# Substitutions in a minibinder against an EVE domain protein

The starting design is a largely helical, 74-residue minibinder that rests its first and fourth helices against an EVE domain-containing protein from Gammaproteobacteria.

Starting design: GLTKEEIYEMRKEAIAILVKQAIKDFGLEITDELVNKLLSEIPEEIYEKHTEPDPDGMEVADSVNEFLDDYLSQ

Target: MNYWIFQCKKEKYDISSSEVLFSGMTGWWKANQYRSDMSVGDVVFFWLAGDAHYRGIYGRGEITSKPYQWQSESKKGYSVDVICSRRLDQPILATDVKSVRDLANIQILNMPMGSNFLLSKSEGLILEELFANRVKEQDHER

Predicted starting complex, target first:
């Protein structure tokens, strides 16, 4: 089982909106990078690219299909289907991720080029815990 | 911000990573010869099309992967 960050742009797919990304939803994501390492059941953290005040993780999900090719008249590429298992009320910002010593050097923080970033096993487990702690905090804010 | 030249050099480093990943995705052996060959084959217009500031490099990466997939599937 692998751990991923899937990146999207605010102007194309604004996952900062709970109308766009919410728990239980399914959809497709680009799978052009590292696609040979993708398997059904792999964990995905949904990352919004852009300005520092919103750049970061807005949810967690799982890959639900093998990579499949798509083609239009002018473009082609690969996609996977993903289910969102949990959306965050407050994102884990890129600056929050960078403040965690063992996550400070992950590829998306230092050389963010592409839509799909494979995490090491240890990076994935640490990010899972960071995510779970954020969920726990948000559930207790009432 | 970064100059056009600085963006270009940073993207060249990242593109080399994409080339190695594409070779792996096709089940081929990663060698310096193949990497350098593929880097030389990437059309200049892909670099030129994406010279604007784009800190996530998603459009450049997608264009590179589309080219490499076509090239390697021949």
């Amino acid at each position: 089982m692998n751990y991923w960050i899937f990146q999207c742009k605010k102007e194309k797919y604004d996952i900062s909106s709970s109308e766009v990304l919410f728990s239980g939803m399914t959809g497709w994501w680009k799978a052009n990078q590292y696609r040979s390492d993708m398997s059904v059941g792999d964990v995905v953290f949904f990352w919004l690219a852009g300005d520092a005040h919103y750049r970061g993780i807005y949810g967690r999900g799982e890959i639900t299909s093998k990579p499949y090719q798509w083609q239009s008249e002018s473009k082609k590429g690969y996609s996977v289907d993903v289910i969102c298992s949990r959306r965050l009320d407050q994102p884990i910002l890129a600056t929050d991720v960078k403040s965690v010593r063992d996550l400070a050097n992950i590829q998306i923080l230092n050389m963010p080029m592409g839509s799909n970033f494979l995490l090491s096993k240890s990076e994935g487990l640490i990010l899972e815990e960071l995510f779970a702690n954020r969920v726990k905090e948000q559930d207790h804010e009432r | 911000g970064l100059t056009k030249e600085e963006i270009y050099e940073m993207r060249k480093e990242a593109i080399a990573i994409l080339v190695k990943q594409a070779i792996k995705d096709f089940g081929l052996e990663i060698t310096d010869e193949l990497v350098n060959k593929l880097l030389s084959e990437i059309p200049e217009e892909i670099y030129e099309k994406h010279t604007e500031p784009d800190p996530d490099g998603m459009e450049v990466a997608d264009s590179v992967n589309e080219f490499l997939d076509d090239y390697l599937s021949q």

Nonpolar residues from both helices gather around target Met113, while binder Met58 lies against target Gln7, Cys8, Lys9, Gly114 and Ser115. Acidic binder residues form salt bridges with target Lys9, Lys30, Arg35 and Lys76.

All structures and binding effects here are computed, not measured, and may be mistaken. Each design is compared with the parent sequence, meaning the best one so far.

## 1. What does p.Glu13Asp/p.Asp62Arg do?

The pair is predicted to diminish binding. Binder Asp62 forms a salt bridge with target Lys30 and a hydrogen bond with Asn32. Arginine loses both, reaching target Trp70 and the Lys76 backbone but also approaching the positive Lys75. Repulsion may contribute, though position 13, which grazes target Met111 either way, changes too.

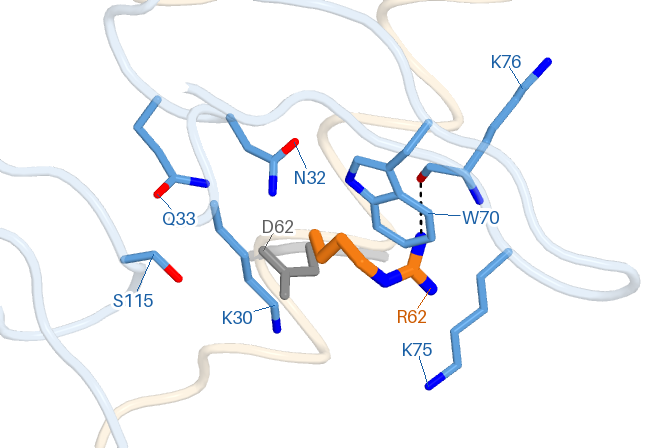
Binder p.Asp62Arg, with the old side chain gray, the new one orange and target residues blue, including Lys30, Asn32, Trp70, Lys75 and Lys76. Each close-up shows one of several predicted models, with close polar atoms joined by dashes; the description keeps to bonds found in a majority of the models.

## 2. How does p.Asp25Ala/p.Phe26Leu fare?

It is disfavored by the calculation. Binder Asp25, in the first helix, pairs with target Arg35 and hydrogen-bonds to the side chain and backbone of Ser36. Alanine can do neither, a likely cost. Binder position 26 also loses its faint contact with Arg35.

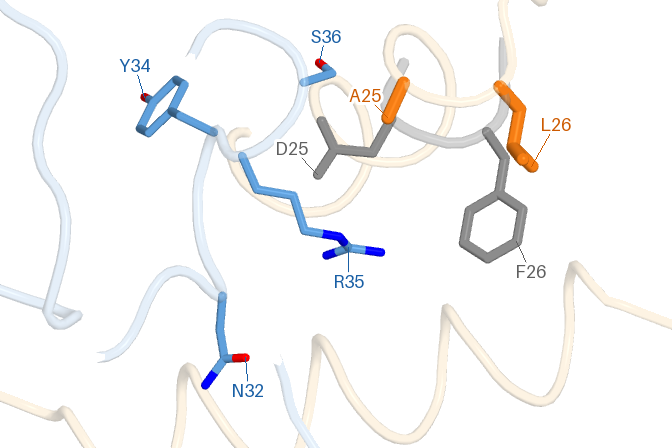
Binder p.Asp25Ala/p.Phe26Leu beside target Asn32, Tyr34, Arg35 and Ser36.

## 3. What about p.Asp25Asn/p.Phe26Asp?

These substitutions are expected to hurt. Binder Asn25 keeps a hydrogen bond to target Ser36 but, being neutral, loses the Arg35 salt bridge. Binder Asp26 finds no lasting partner on the target. The charge at 25 appears useful, although both designs that remove it also replace Phe26.

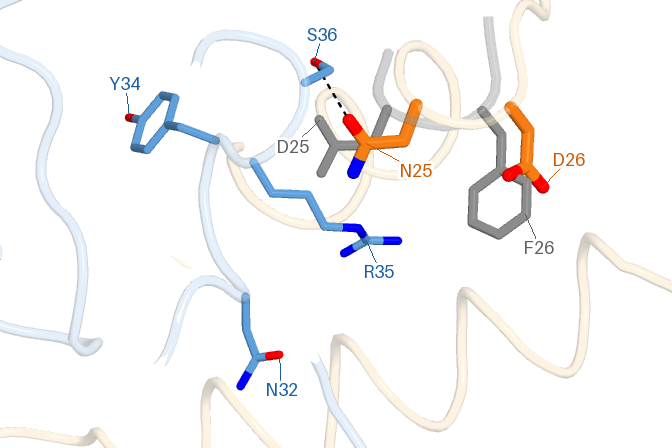
Binder p.Asp25Asn/p.Phe26Asp near target Tyr34, Arg35 and Ser36.

## 4. What happens with p.Gly57Leu?

This substitution is predicted to boost binding and enters the parent sequence. Early in the binder's fourth helix, Gly57 only skims the target loop from Pro112 to Gly114. Leucine settles against Pro112 and Met113. Covering that nonpolar surface seems to outweigh the losses, which include a backbone hydrogen bond between binder Asp56 and target Gly114.

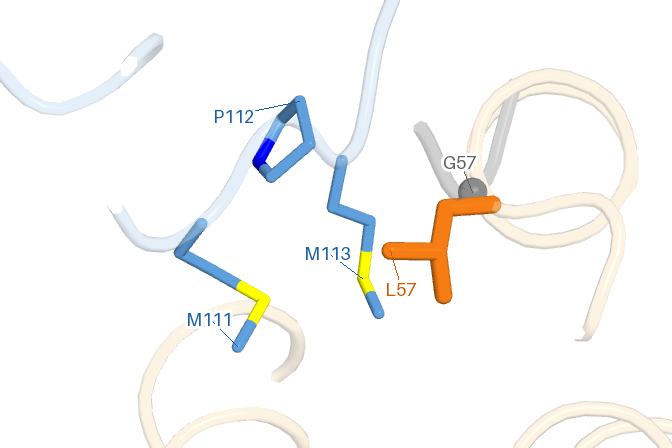
Binder p.Gly57Leu with target Met111, Pro112 and Met113.

## 5. How does p.Ala14Gly/p.Val60Leu compare?

It is favored by the calculation, and both substitutions carry forward. Binder position 14 largely withdraws from target Met111 and Met113, while the larger Leu60 keeps valine's contact with Met113. Shrinking one side chain and enlarging another may improve the fit around that methionine, but neither is tested alone.

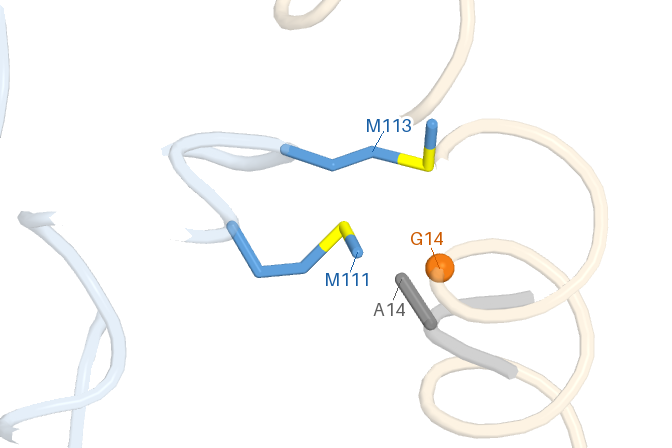
Binder p.Ala14Gly beside target Met111 and Met113.

## 6. What is the effect of p.Asp56Leu?

It is expected to hurt greatly. Asp56, in a binder loop, forms a salt bridge with target Lys9. Leucine still touches Lys9 and reaches target Ala49, but offers no opposite charge. Added nonpolar contact apparently cannot replace the charge pair.

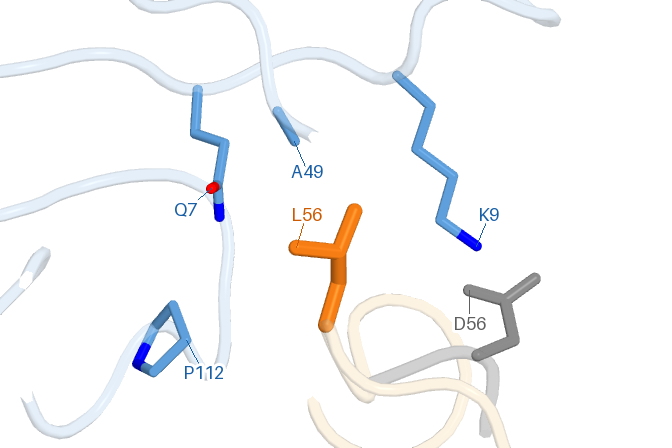
Binder p.Asp56Leu near target Gln7, Lys9, Ala49 and Pro112, with the old binder overlaid on the new pose.

## 7. Does p.Ile7Tyr/p.His50Tyr make a difference?

The pair is disfavored by the calculation. Neither binder position, 7 in the first helix or 50 in a loop, holds a contact with the target before or after. Elsewhere, binder Met10 leaves target Met111 and binder Asp25 lies closer against target Arg35, but the contacts give no clear explanation.

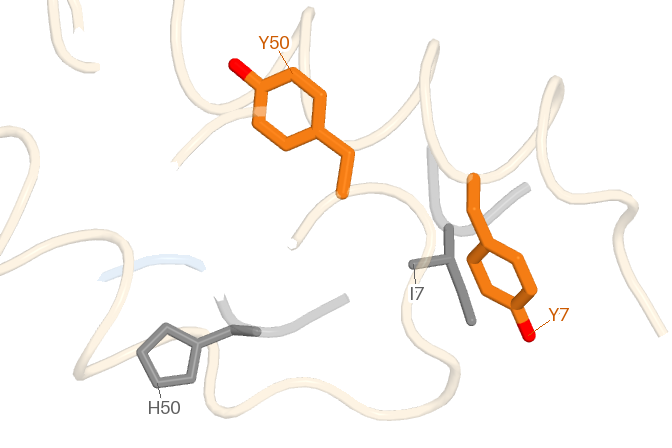
Binder p.Ile7Tyr/p.His50Tyr, with no target residue near enough to draw.

## 8. What about p.Ile7Tyr/p.Pro55Ser?

This design is expected to help and becomes the parent sequence. Binder positions 7 and 55 do not engage the target, so the contacts leave the gain unexplained. Serine might relax the loop next to binder Asp56. Since design 7 also carries Tyr7, the accompanying substitutions separate the two outcomes, and the tyrosine's own effect is unknown.

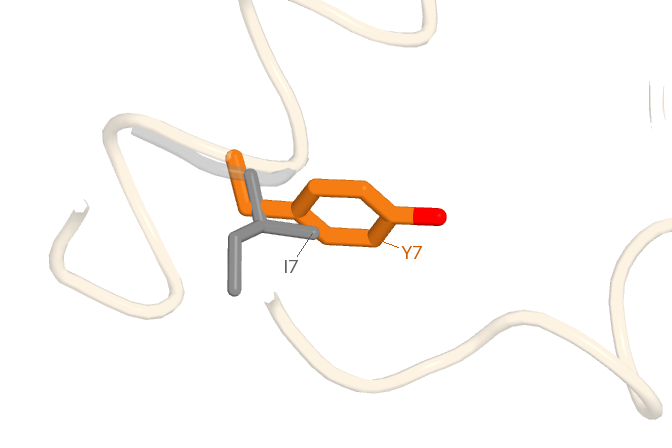
Binder p.Ile7Tyr, too far from the target for any of its residues to appear.

## 9. How does p.Leu57Asn/p.Asn65Asp fare?

It is predicted to diminish binding sharply. Binder Asn57 stays against target Met113 but gives up Pro112, placing a polar amide on a nonpolar surface. Further along the fourth helix, Asp65 keeps touching target Asn32 but loses the hydrogen bond to Gln33. Either change could be responsible.

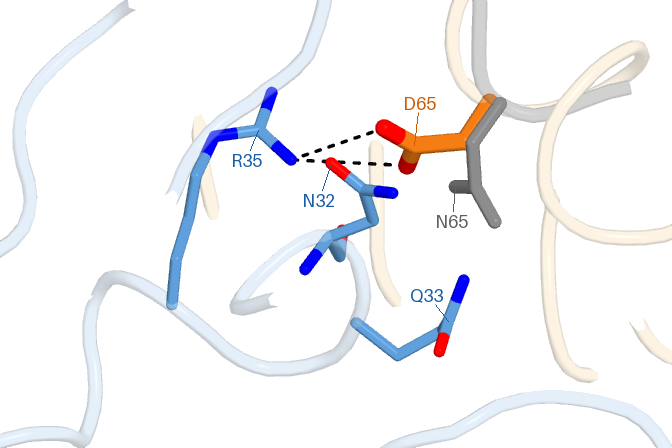
Binder p.Asn65Asp with target Asn32, Gln33 and Arg35.

## 10. What follows from p.Phe26Asn/p.Asp56Ser?

The combination is expected to hurt. Binder position 26 remains at the fringe of target Arg35, while the short, neutral Ser56 loses the salt bridge to target Lys9. Binder Glu59 picks up that lysine, apparently without making up the difference, and binder Leu57 and Leu60 loosen from target Pro112 and Met113, respectively.

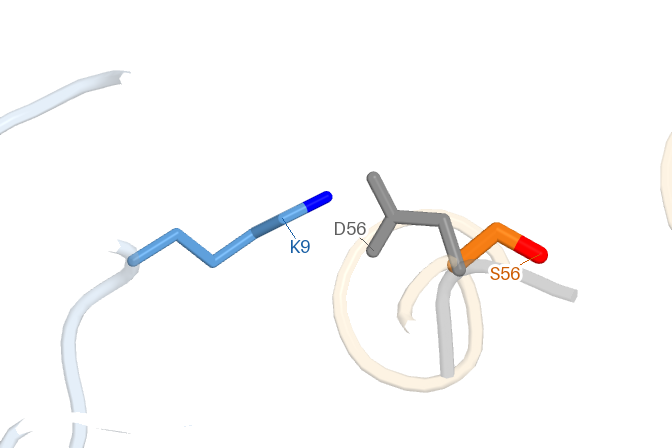
Binder p.Asp56Ser beside target Lys9.

## 11. What does p.Gly14Asn/p.Asp56Ile do?

It is strongly disfavored by the calculation. Binder Asn14 makes fuller contact with target Met111 and Met113, but Ile56 lets go of the target. Losing the bridge to target Lys9 fits design 6. Asn14 may also crowd the methionines, as binder Leu18 loses its contact with Met113.

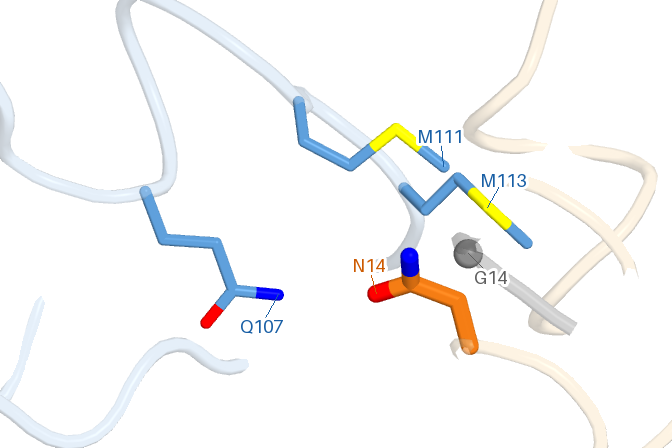
Binder p.Gly14Asn near target Gln107, Met111 and Met113.

## 12. How does p.Glu13Pro compare?

This substitution is predicted to diminish binding greatly. Either binder residue only brushes target Met111, so direct contact explains little. Proline lacks the backbone amide hydrogen that a helix relies on and may distort the first helix. Consistent with that, binder Met10 loses its contact with Met111.

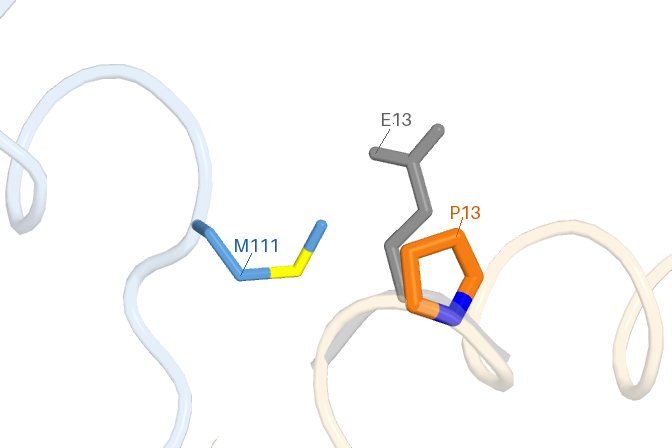
Binder p.Glu13Pro beside target Met111.

## 13. What happens with p.Met10Thr/p.Met58Gln?

Together they are expected to hurt substantially. Binder Thr10 preserves the contact with target Met111. Binder Gln58 gains a hydrogen bond to target Ser115 but no longer nestles against Cys8 and Gly114. This site probably suits a flexible nonpolar chain better than an amide, although threonine, a weaker helix former, may share the cost.

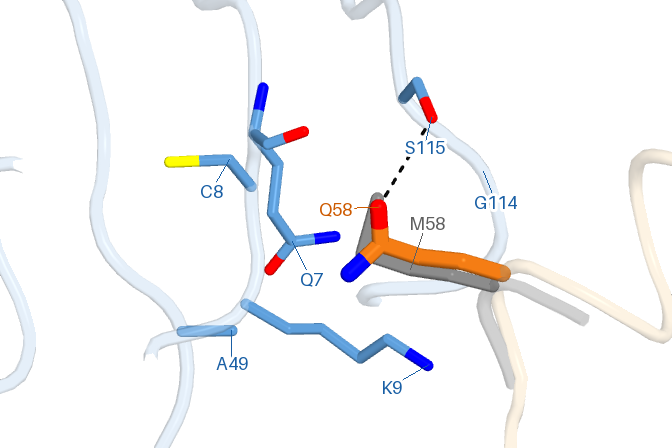
Binder p.Met58Gln among target Gln7, Cys8, Lys9, Gly114 and Ser115.

## 14. What is the effect of p.Arg11Lys/p.Glu66Lys?

The design is disfavored by the calculation. Binder Lys11 touches target Met113 more closely than arginine does. However, binder Glu66 lies along target Lys76 and hydrogen-bonds to its backbone, whereas Lys66 merely grazes target Ser74. A positive charge plausibly fits poorly beside this lysine-rich stretch.

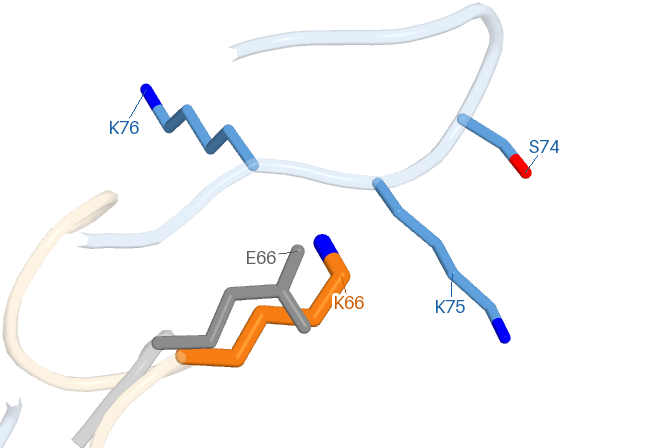
Binder p.Glu66Lys with target Ser74, Lys75 and Lys76.

## 15. What about p.Asp56Glu/p.Asn65Val?

This pair is predicted to diminish binding steeply. Binder Glu56 keeps the negative charge yet loses target Lys9, suggesting that side-chain length matters too. Binder Val65 touches target Asn32, but its side chain cannot hydrogen-bond to Gln33. The two effects cannot be separated.

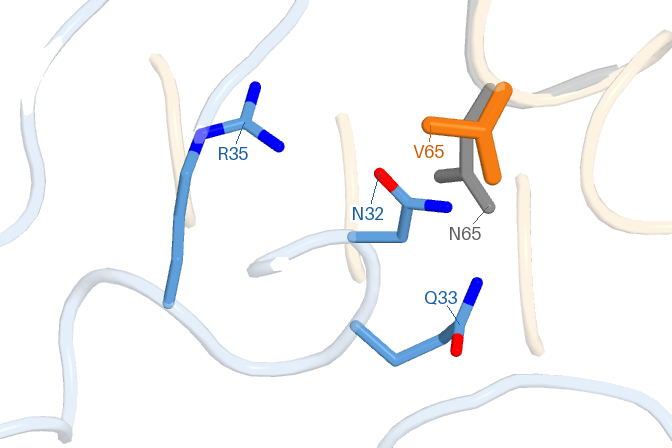
Binder p.Asn65Val near target Asn32, Gln33 and Arg35.

## 16. How does p.Lys24Leu/p.Asp69Tyr fare?

It is heavily disfavored by the calculation. Binder Lys24 pairs with target Asp37, and binder Asp69 with target Arg35. Both salt bridges disappear, though Tyr69 leans against Arg35. Binder Asp25 also loses its bridge to that arginine, so the cost may reflect disruption of a whole charged network.

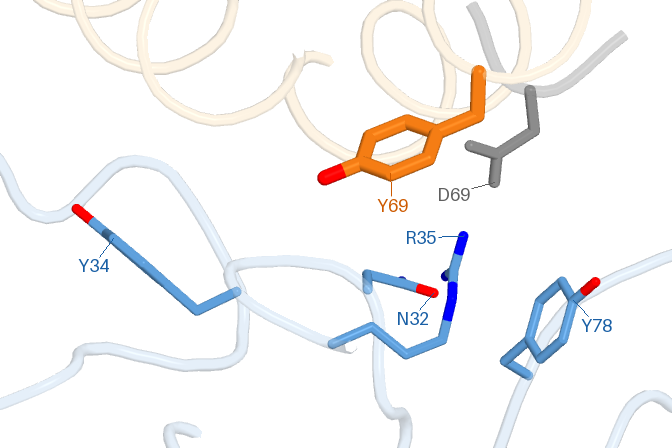
Binder p.Asp69Tyr with target Asn32, Tyr34, Arg35 and Tyr78.

## The resulting design

Design 8 is the best overall, carrying p.Ile7Tyr/p.Ala14Gly/p.Pro55Ser/p.Gly57Leu/p.Val60Leu. The calculation favors it by a wide margin over the start, and its interface is predicted with confidence.

Final sequence: GLTKEEYYEMRKEGIAILVKQAIKDFGLEITDELVNKLLSEIPEEIYEKHTEPDSDLMELADSVNEFLDDYLSQ

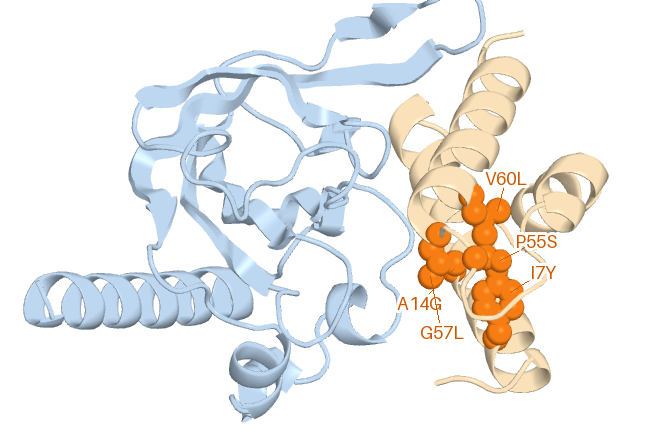
The final complex, with the target pale blue, the binder pale orange and side chains that differ from the start as orange spheres.

## What does this target want from a binder?

The predictions favor nonpolar cover for the target loop from Met111 to Ser115. Binder Leu57 has the clearest support, having been tested alone. Leu18, Met58, Leu60 and Ala61 of the binder complete the patch, and Gly14 is favored in combination with Leu60.

Around that patch, they favor well-placed opposite charges, most clearly binder Asp56 facing target Lys9: every design replacing it is disfavored, even with glutamate. Evidence from paired substitutions also supports keeping binder Asp25 and Asp69 at target Arg35, binder Asp62 at target Lys30, and binder Lys24 at target Asp37. The same holds for the hydrogen bonds from binder Asn65 to target Gln33 and from binder Glu66 to the backbone of target Lys76.

The predictions argue against positive side chains at binder positions 62 and 66, polar amides at 57 and 58, proline at 13 within the first helix, and trading these salt bridges for nonpolar bulk.